# Fitting a nanobody to a PIG-L family deacetylase

How does a nanobody hold a surface that is partly greasy, partly charged and partly bare backbone? That was the problem posed by this site on a PIG-L deacetylase family protein from Eubacteriales, where a helix bearing both nonpolar and charged side chains lies beside the edge of a strand.

The target sequence was: MNVLAIGAHPDDIDIYAGGTMLRYAARGDTVKFCVVTSGNIGHYDYDRAELAAKRKEEQLHAAAVVGAETLFLGMDERIVDDNPTRDAIVNAIRWADPDVIFTHWPDDSSVDHHVIGTIVKQALLCLKWKNQKTEYPPISKLPKVFFWEPNGGFHYQPEQYVDITDQMERKRAMLACHKSQVELEQDYMHAIEAMGMYRGLQAGYAYAEGFKAHLSFENPPDYKLLP

The starting nanobody was: QVQLQESGGGLVQPGGSLRLSCAASGRTDNRYAASWFRQAPGKEREFVAVAFWSTGEEFYADSVQGRFTVSRDDAKNTVYLQMNSLKPEDTAVYYCAIYIFPSEDRVKVYWGQGTQVTVSA

A model of the two together, with the target as the first chain:
């Protein structure tokens, strides 16, 4: 299978779906990451250009733990839901030619998470149309779309759970690659551990990641998710 | 465009050593990293190690830290995995992967076919 994860900032994919991406890779599936922004605002000590370069390198290290091909869109933070952003995300989906997409739940405290989750679910209508012009050609097979949980998990009840107990060592390695974020947030690793344990408790595992399926006429219910 | 050939696997006793090789052919300019993965019988494939060309940084799975070392020979276009103090749990098929920028913002990954390592008493 072709698996695409679309994250707003460096680390988002790793935080919310890193264990699931590791499971897909372990199965022998093709895993691709698209990172939309450079993450160039989120630090006290680096300027925007320094932070963008540093976070790109950190994400490359984390993606290599999975064996994921990666596309960086290089946008500045506080992205806008506009046609250039929509076209770039349609192009990223066409590049990956995915069977399944993972991305942000739109009801999130981060504007970038909200915008990207909204654009991705709406992009499905455009993927096959030649008149939506992008670098990569139209795709005829519509991917399934799953949303990972929002920042902090607030007001979110997963519909499907992926057991990541055996992936937690490697997920921690992915997260540790984001040195600029680990040094910034004393609770960074602890919060991610707590999230995995809580979803694990709900699903009967030591650790889990939780998801909701995007449902539409183009993507009707499918209650089987795993890699 | 890029093809990988792994070699150097085999049977070894616990505590022994092996060196795996991953020879790349084709267009390998703009490569920035190489990694090793392994898959034990009846288990999922797991990350072992990665080395980055541009920074010289190396990262290892906790299970192999201090025992395994990644190195390279750019003249031979080859990546190595030196495995010391081998344990029965290191028994697996070992795969190499090479990471290339075909463009500034895009990464492509090429995989080898794997080489068997067996550590048995």
């Amino acid at each position: 299978m072709n698996v695409l994860a679309i994250g707003a900032h460096p680390d988002d994919i790793d935080i919310y779906a890193g264990g699931t991406m590791l499971r897909y890779a372990a199965r022998g599936d093709t895993v691709k990451f698209c990172v939309v922004t450079s993450g160039n605002i989120g630090h006290y000590d680096y300027d925007r250009a320094e932070l963008a370069a540093k976070r790109k390198e950190e994400q490359l290290h984390a993606a290599a733990v999975v064996g994921a091909e990666t596309l960086f869109l290089g946008m500045d933070e506080r992205i806008v839901d506009d046609n250039p952003t929509r076209d770039a995300i349609v192009n990223a989906i066409r590049w990956a030619d995915p069977d399944v997409i993972f991305t942000h739940w739109p009801d999130d405290s981060s504007v970038d998470h909200h915008v990207i989750g909204t654009i991705v679910k709406q992009a499905l209508l455009c993927l096959k149309w030649k008149n939506q012009k992008t670098e990569y050609p139209p795709i005829s097979k519509l991917p399934k779309v799953f949303f990972w949980e929002p920042n902090g998990g607030f007001h979110y009840q997963p519909e499907q759970y992926v057991d990541i107990t055996d992936q937690m060592e490697r997920k921690r390695a992915m997260l540790a690659c984001h040195k600029s974020q680990v040094e910034l947030e004393q609770d960074y690793m602890h919060a991610i551990e707590a999230m995995g344990m809580y979803r694990g408790l709900q699903a009967g595992y030591a650790y889990a990641e939780g998801f909701k399926a995007h449902l539409s006429f183009e993507n009707p219910p499918d209650y089987k998710l795993l890699p | 465009q890029v093809q990988l050939q792994e070699s150097g696997g085999g049977l070894v006793q616990p505590g022994g050593s092996l060196r795996l090789s991953c020879a790349a052919s084709g267009r390998t300019d703009n490569r920035y990293a190489a990694s090793w993965f392994r898959q034990a019988p009846g288990k999922e494939r797991e990350f072992v190690a990665v080395a980055f060309w541009s920074t010289g940084e190396e990262f290892y799975a906790d299970s192999v830290q201090g025992r395994f070392t990644v190195s390279r020979d750019d003249a031979k276009n080859t990546v190595y995995l030196q495995m010391n103090s081998l344990k029965p749990e290191d028994t697996a098929v070992y795969y190499c992967a090479i990471y290339i920028f075909p463009s500034e913002d895009r990464v492509k990954v090429y995989w080898g076919q794997g080489t068997q390592v067996t550590v048995s008493a």

Every structure and binding effect here was computed rather than measured. Residues are numbered sequentially along each chain, without an antibody numbering scheme. Each round made one mutation in the template, meaning the best design so far.

In the starting model, the binder's CDR3 ran along the target strand, hydrogen bonding through its backbone to E69, T70 and F72. Aromatic residues from all three CDRs rested on the target helix around L60, H61 and A64.

## Round 1: R106L

Giving the binder R106L, the prediction said, would improve binding. In CDR3, the arginine had lain against target W95 and Y136, with a salt bridge to E135 and a hydrogen bond to Y136. Leucine gave up those polar links and nestled against target L71 and W95, which suggests that this patch valued a nonpolar fit more. R106L entered the template.

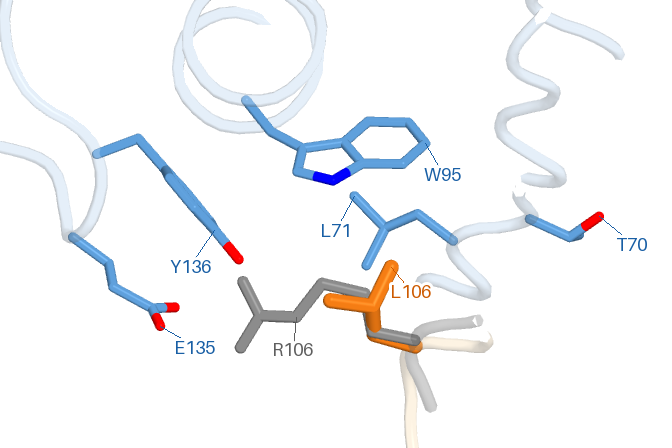
R106L is shown with the old side chain in gray, the new one in orange, and target T70, L71, W95, E135 and Y136 in blue. Throughout, dashed lines are the polar contacts of just the one model drawn; the text follows the consensus of the predictions, so the two can differ.

## Round 2: S54Q

With S54Q, the binder ranked alongside the template in predicted binding. The CDR2 serine had hydrogen bonded to target E57, whereas the longer glutamine only grazed it. That bond apparently counted for little, and the template kept its serine.

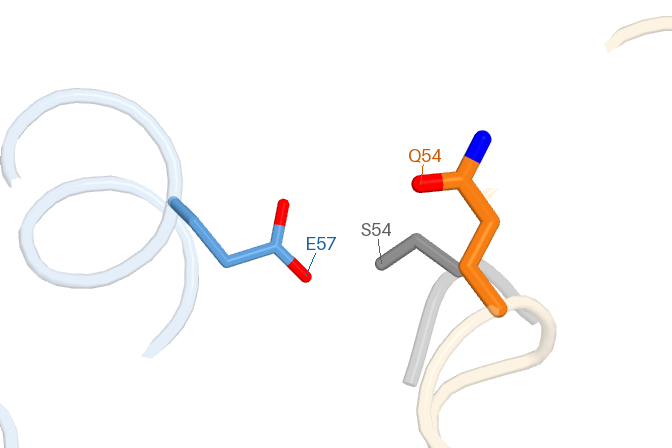
S54Q is shown beside target E57.

## Round 3: T55H

After T55H, predicted affinity held steady. At this neighboring CDR2 position, threonine had rested against target E57, and histidine made a hydrogen bond to it instead. A surface hydrogen bond competes with water, which may be why it brought no clear gain. Threonine stayed.

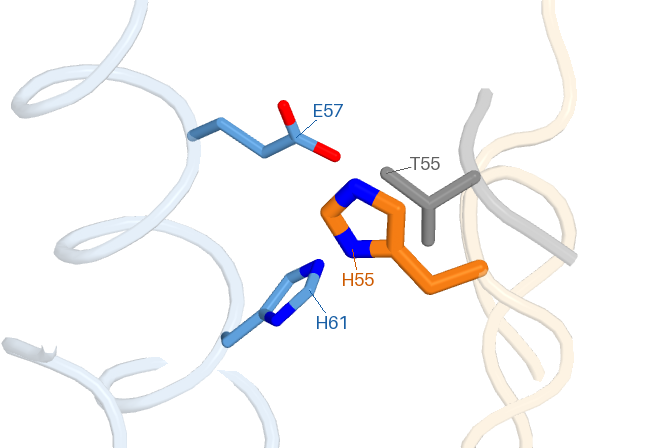
T55H is shown with target E57 and H61.

## Round 4: V107F

The binder carrying V107F roughly matched the template in modelled binding. Both CDR3 residues touched target L60 and paired backbone to backbone with T70. The larger ring also reached target A63 and packed against T70, while binder K108 gained a salt bridge to target E69. The extra contact seemed to add little to what valine already supplied, and the mutation was set aside.

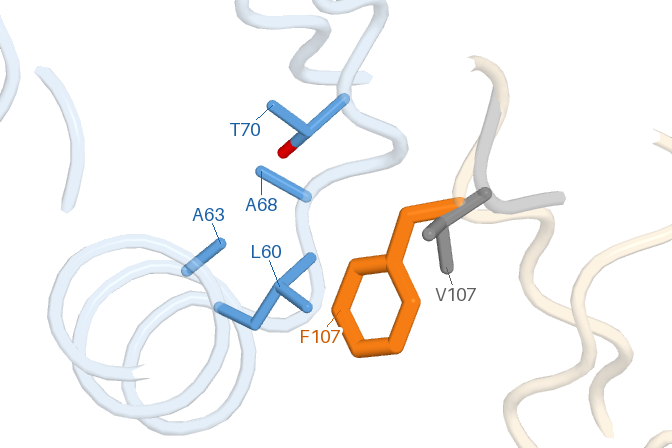
V107F is shown among target L60, A63, A68 and T70.

## Round 5: Y99I

The outcome of Y99I was a large predicted loss of binding. This CDR3 tyrosine had covered target A64 and G67, where the helix ends. With isoleucine, the binder could not be placed reliably, so there were no new contacts to inspect. A side chain that branches next to the backbone may have fitted poorly here. Tyrosine remained.

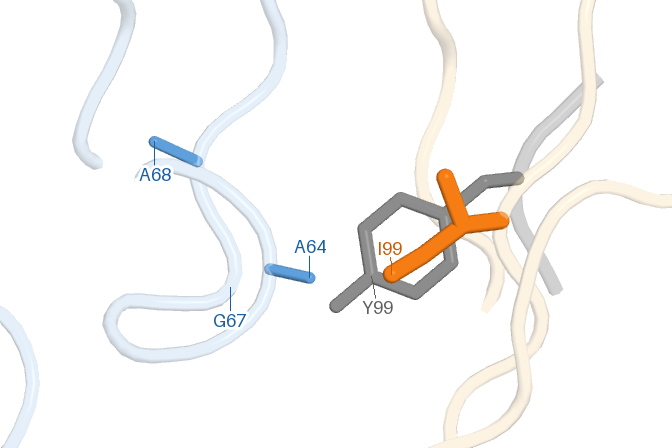
Y99I is shown near target A64, G67 and A68.

## Round 6: K108R

Taking on K108R, the calculation indicated, would leave binding much the same. The CDR3 lysine had leaned on target E69, and arginine kept that contact while adding a salt bridge. Binder Y32 also picked up a hydrogen bond to target H61. The cost of shedding water may have offset these additions, and the template was unchanged.

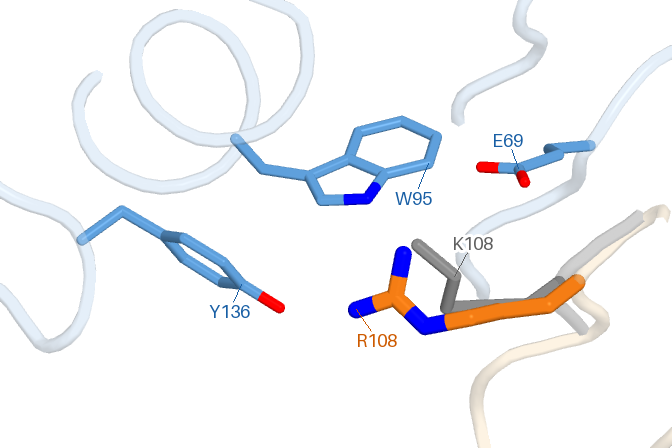
K108R is shown with target E69, W95 and Y136.

## Round 7: D105G

With D105G, the binder fell far below the template in predicted binding. The aspartate's backbone had hydrogen bonded to that of target F72, but the mutant gave no dependable model of the complex. Glycine can make the same bond in principle, so its flexibility may have loosened this stretch of CDR3. Losing the negative charge near target K56 could also have mattered. Aspartate was retained.

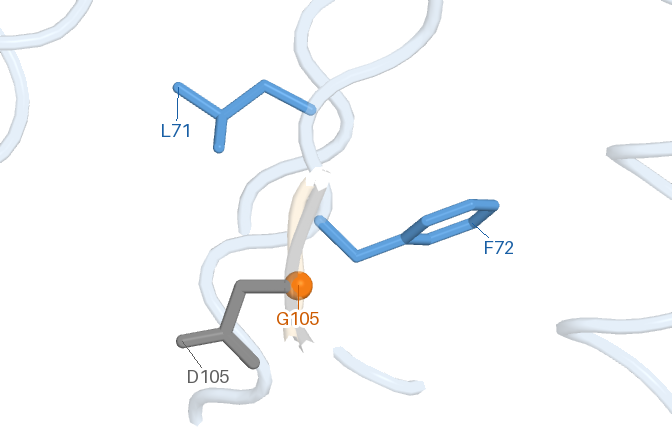
D105G is shown beside target L71 and F72.

## Round 8: V109Y

As a result of V109Y, computed affinity dropped sharply. Valine had sat against target E69 and hydrogen bonded to it through the CDR3 backbone. With tyrosine, no convincing bound arrangement emerged. One possible reading is that the ring was too bulky to let the loop lie along the strand. The template kept valine.

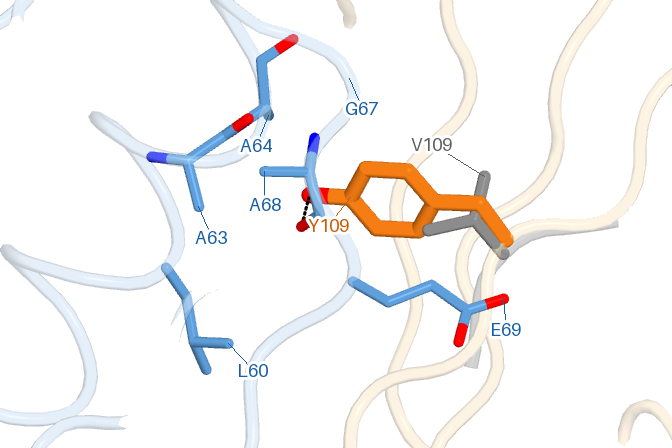
V109Y is shown among target L60, A63, A64, G67, A68 and E69.

## Round 9: L106H

The binder carrying L106H underperformed the template in predicted binding. Histidine preserved leucine's contacts with target L71 and W95 and added hydrogen bonds to E69 and W95. However, binder V109 lost its backbone hydrogen bond to target E69. A polar ring on a greasy patch, together with that disturbance, may have outweighed the new bonds here and elsewhere. Leucine stayed.

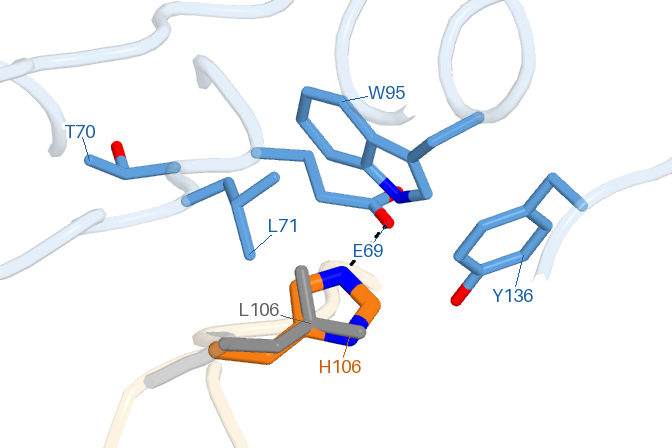
L106H is shown with target E69, T70, L71, W95 and Y136.

## Round 10: Y99P

The outcome of Y99P was no real change in predicted binding. Proline gave up tyrosine's packing on target A64 and G67 and made no lasting contact of its own, although binder S35 gained a hydrogen bond to the backbone of target A64. Lost packing alone therefore could not account for the isoleucine result. Local shape may have mattered more, but the contacts did not settle the question. Tyrosine was kept.

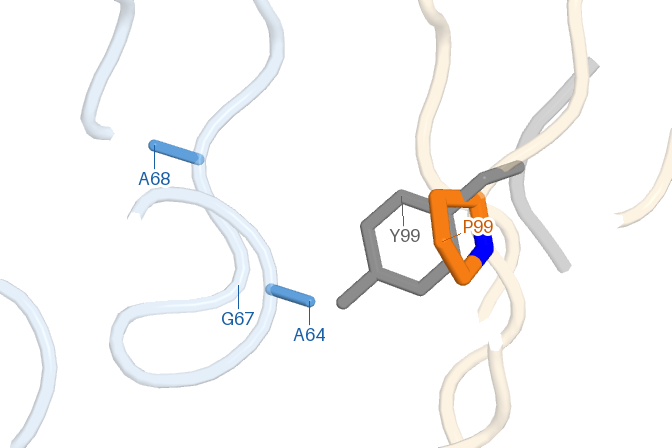
Y99P is shown near target A64, G67 and A68.

## Round 11: L106F

Adopting L106F, according to the model, would weaken binding. Phenylalanine still touched target W95 but traded L71 for E69, and new salt bridges from binder D105 and K108 did not make up the difference. Taken with arginine and histidine, this suggested that the patch preferred a compact aliphatic group. The template held on to leucine.

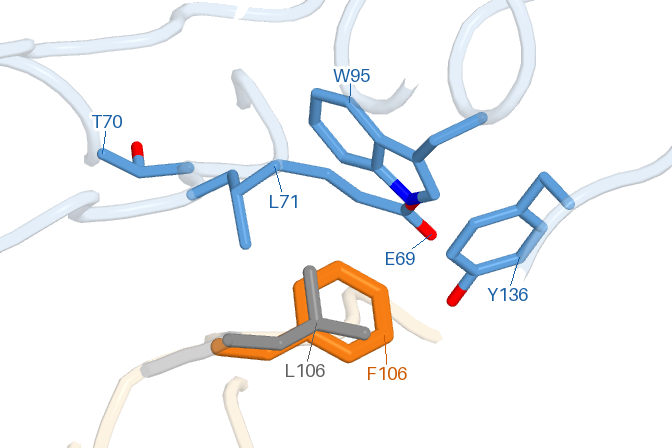
L106F is shown with target E69, T70, L71, W95 and Y136.

## Round 12: T55D

With T55D, the binder ranked above the template in predicted binding. Threonine had simply touched target E57, and aspartate put a like charge near it, normally a penalty. But it also hydrogen bonded to target H61, while binder Y32 gained a hydrogen bond to that histidine and binder D105 a salt bridge to target K56. Those last two had also appeared without a net gain, so the direct bond to H61 was the likelier explanation. T55D was carried forward.

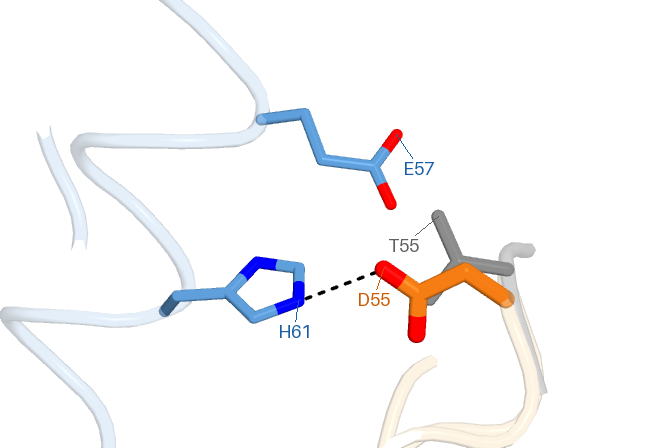
T55D is shown with target E57 and H61.

## Round 13: F52Y

As a result of F52Y, predicted affinity increased. The CDR2 ring lay over target H61 and A64 both before and after, but the added hydroxyl hydrogen bonded to the backbone of H61. Binder Y32 gained a bond to that backbone too. The benefit plausibly came from adding polar anchors while preserving the packing. F52Y joined the template.

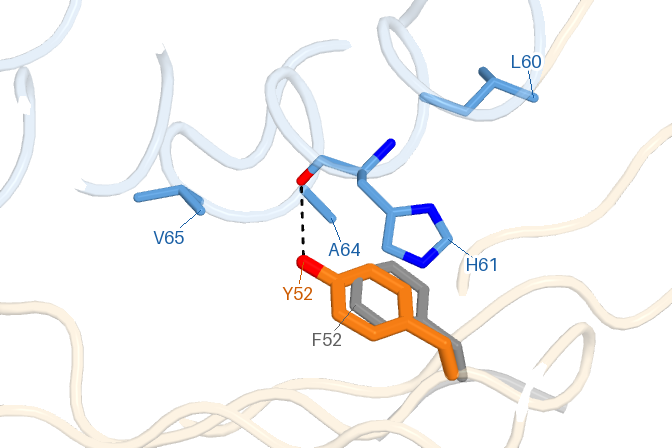
F52Y is shown against target L60, H61, A64 and V65.

## Round 14: K108R

The binder carrying K108R, now in the company of D55 and Y52, matched the template in computed binding. As before, arginine kept lysine's contact with target E69 and added a salt bridge. The changes in CDR2 had apparently made that bridge no more valuable, and lysine stayed.

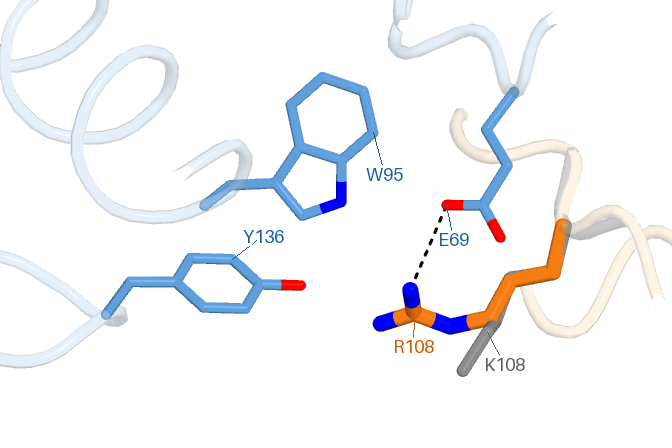
K108R is shown beside target E69, W95 and Y136.

## What this target wants

The best design combined F52Y/T55D/R106L and was predicted to bind far better than the starting nanobody, with a confidently modelled interface.

Its sequence was: QVQLQESGGGLVQPGGSLRLSCAASGRTDNRYAASWFRQAPGKEREFVAVAYWSDGEEFYADSVQGRFTVSRDDAKNTVYLQMNSLKPEDTAVYYCAIYIFPSEDLVKVYWGQGTQVTVSA

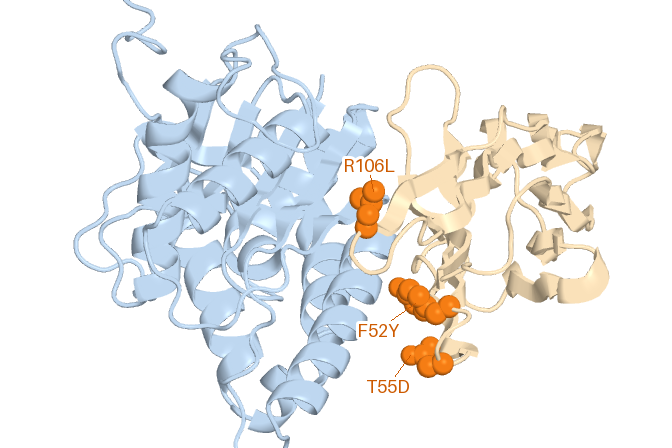
The whole final complex is shown with the target in pale blue, the binder in pale orange and the side chains of F52Y/T55D/R106L as orange spheres.

Along the target strand, the predictions favored a CDR3 held by the backbone hydrogen bonds of binder D105, V107 and V109, with leucine at 106 against target L71 and W95. On the helix, they favored surrounding target H61 with hydrogen-bonding partners: tyrosines at binder positions 32 and 52, whose rings also packed there, and aspartate at 55.

The binder substitutions to avoid were glycine at 105, bulky tyrosine at 109, arginine or the tested rings at 106, and isoleucine at 99, although proline was tolerated there. Extra bulk at 107 and additional polar links to target E57 or E69 brought no clear benefit. Overall, the predictions favored an undisturbed strand pairing, a compact nonpolar side chain beside it, and well-placed hydrogen bonds on the helix.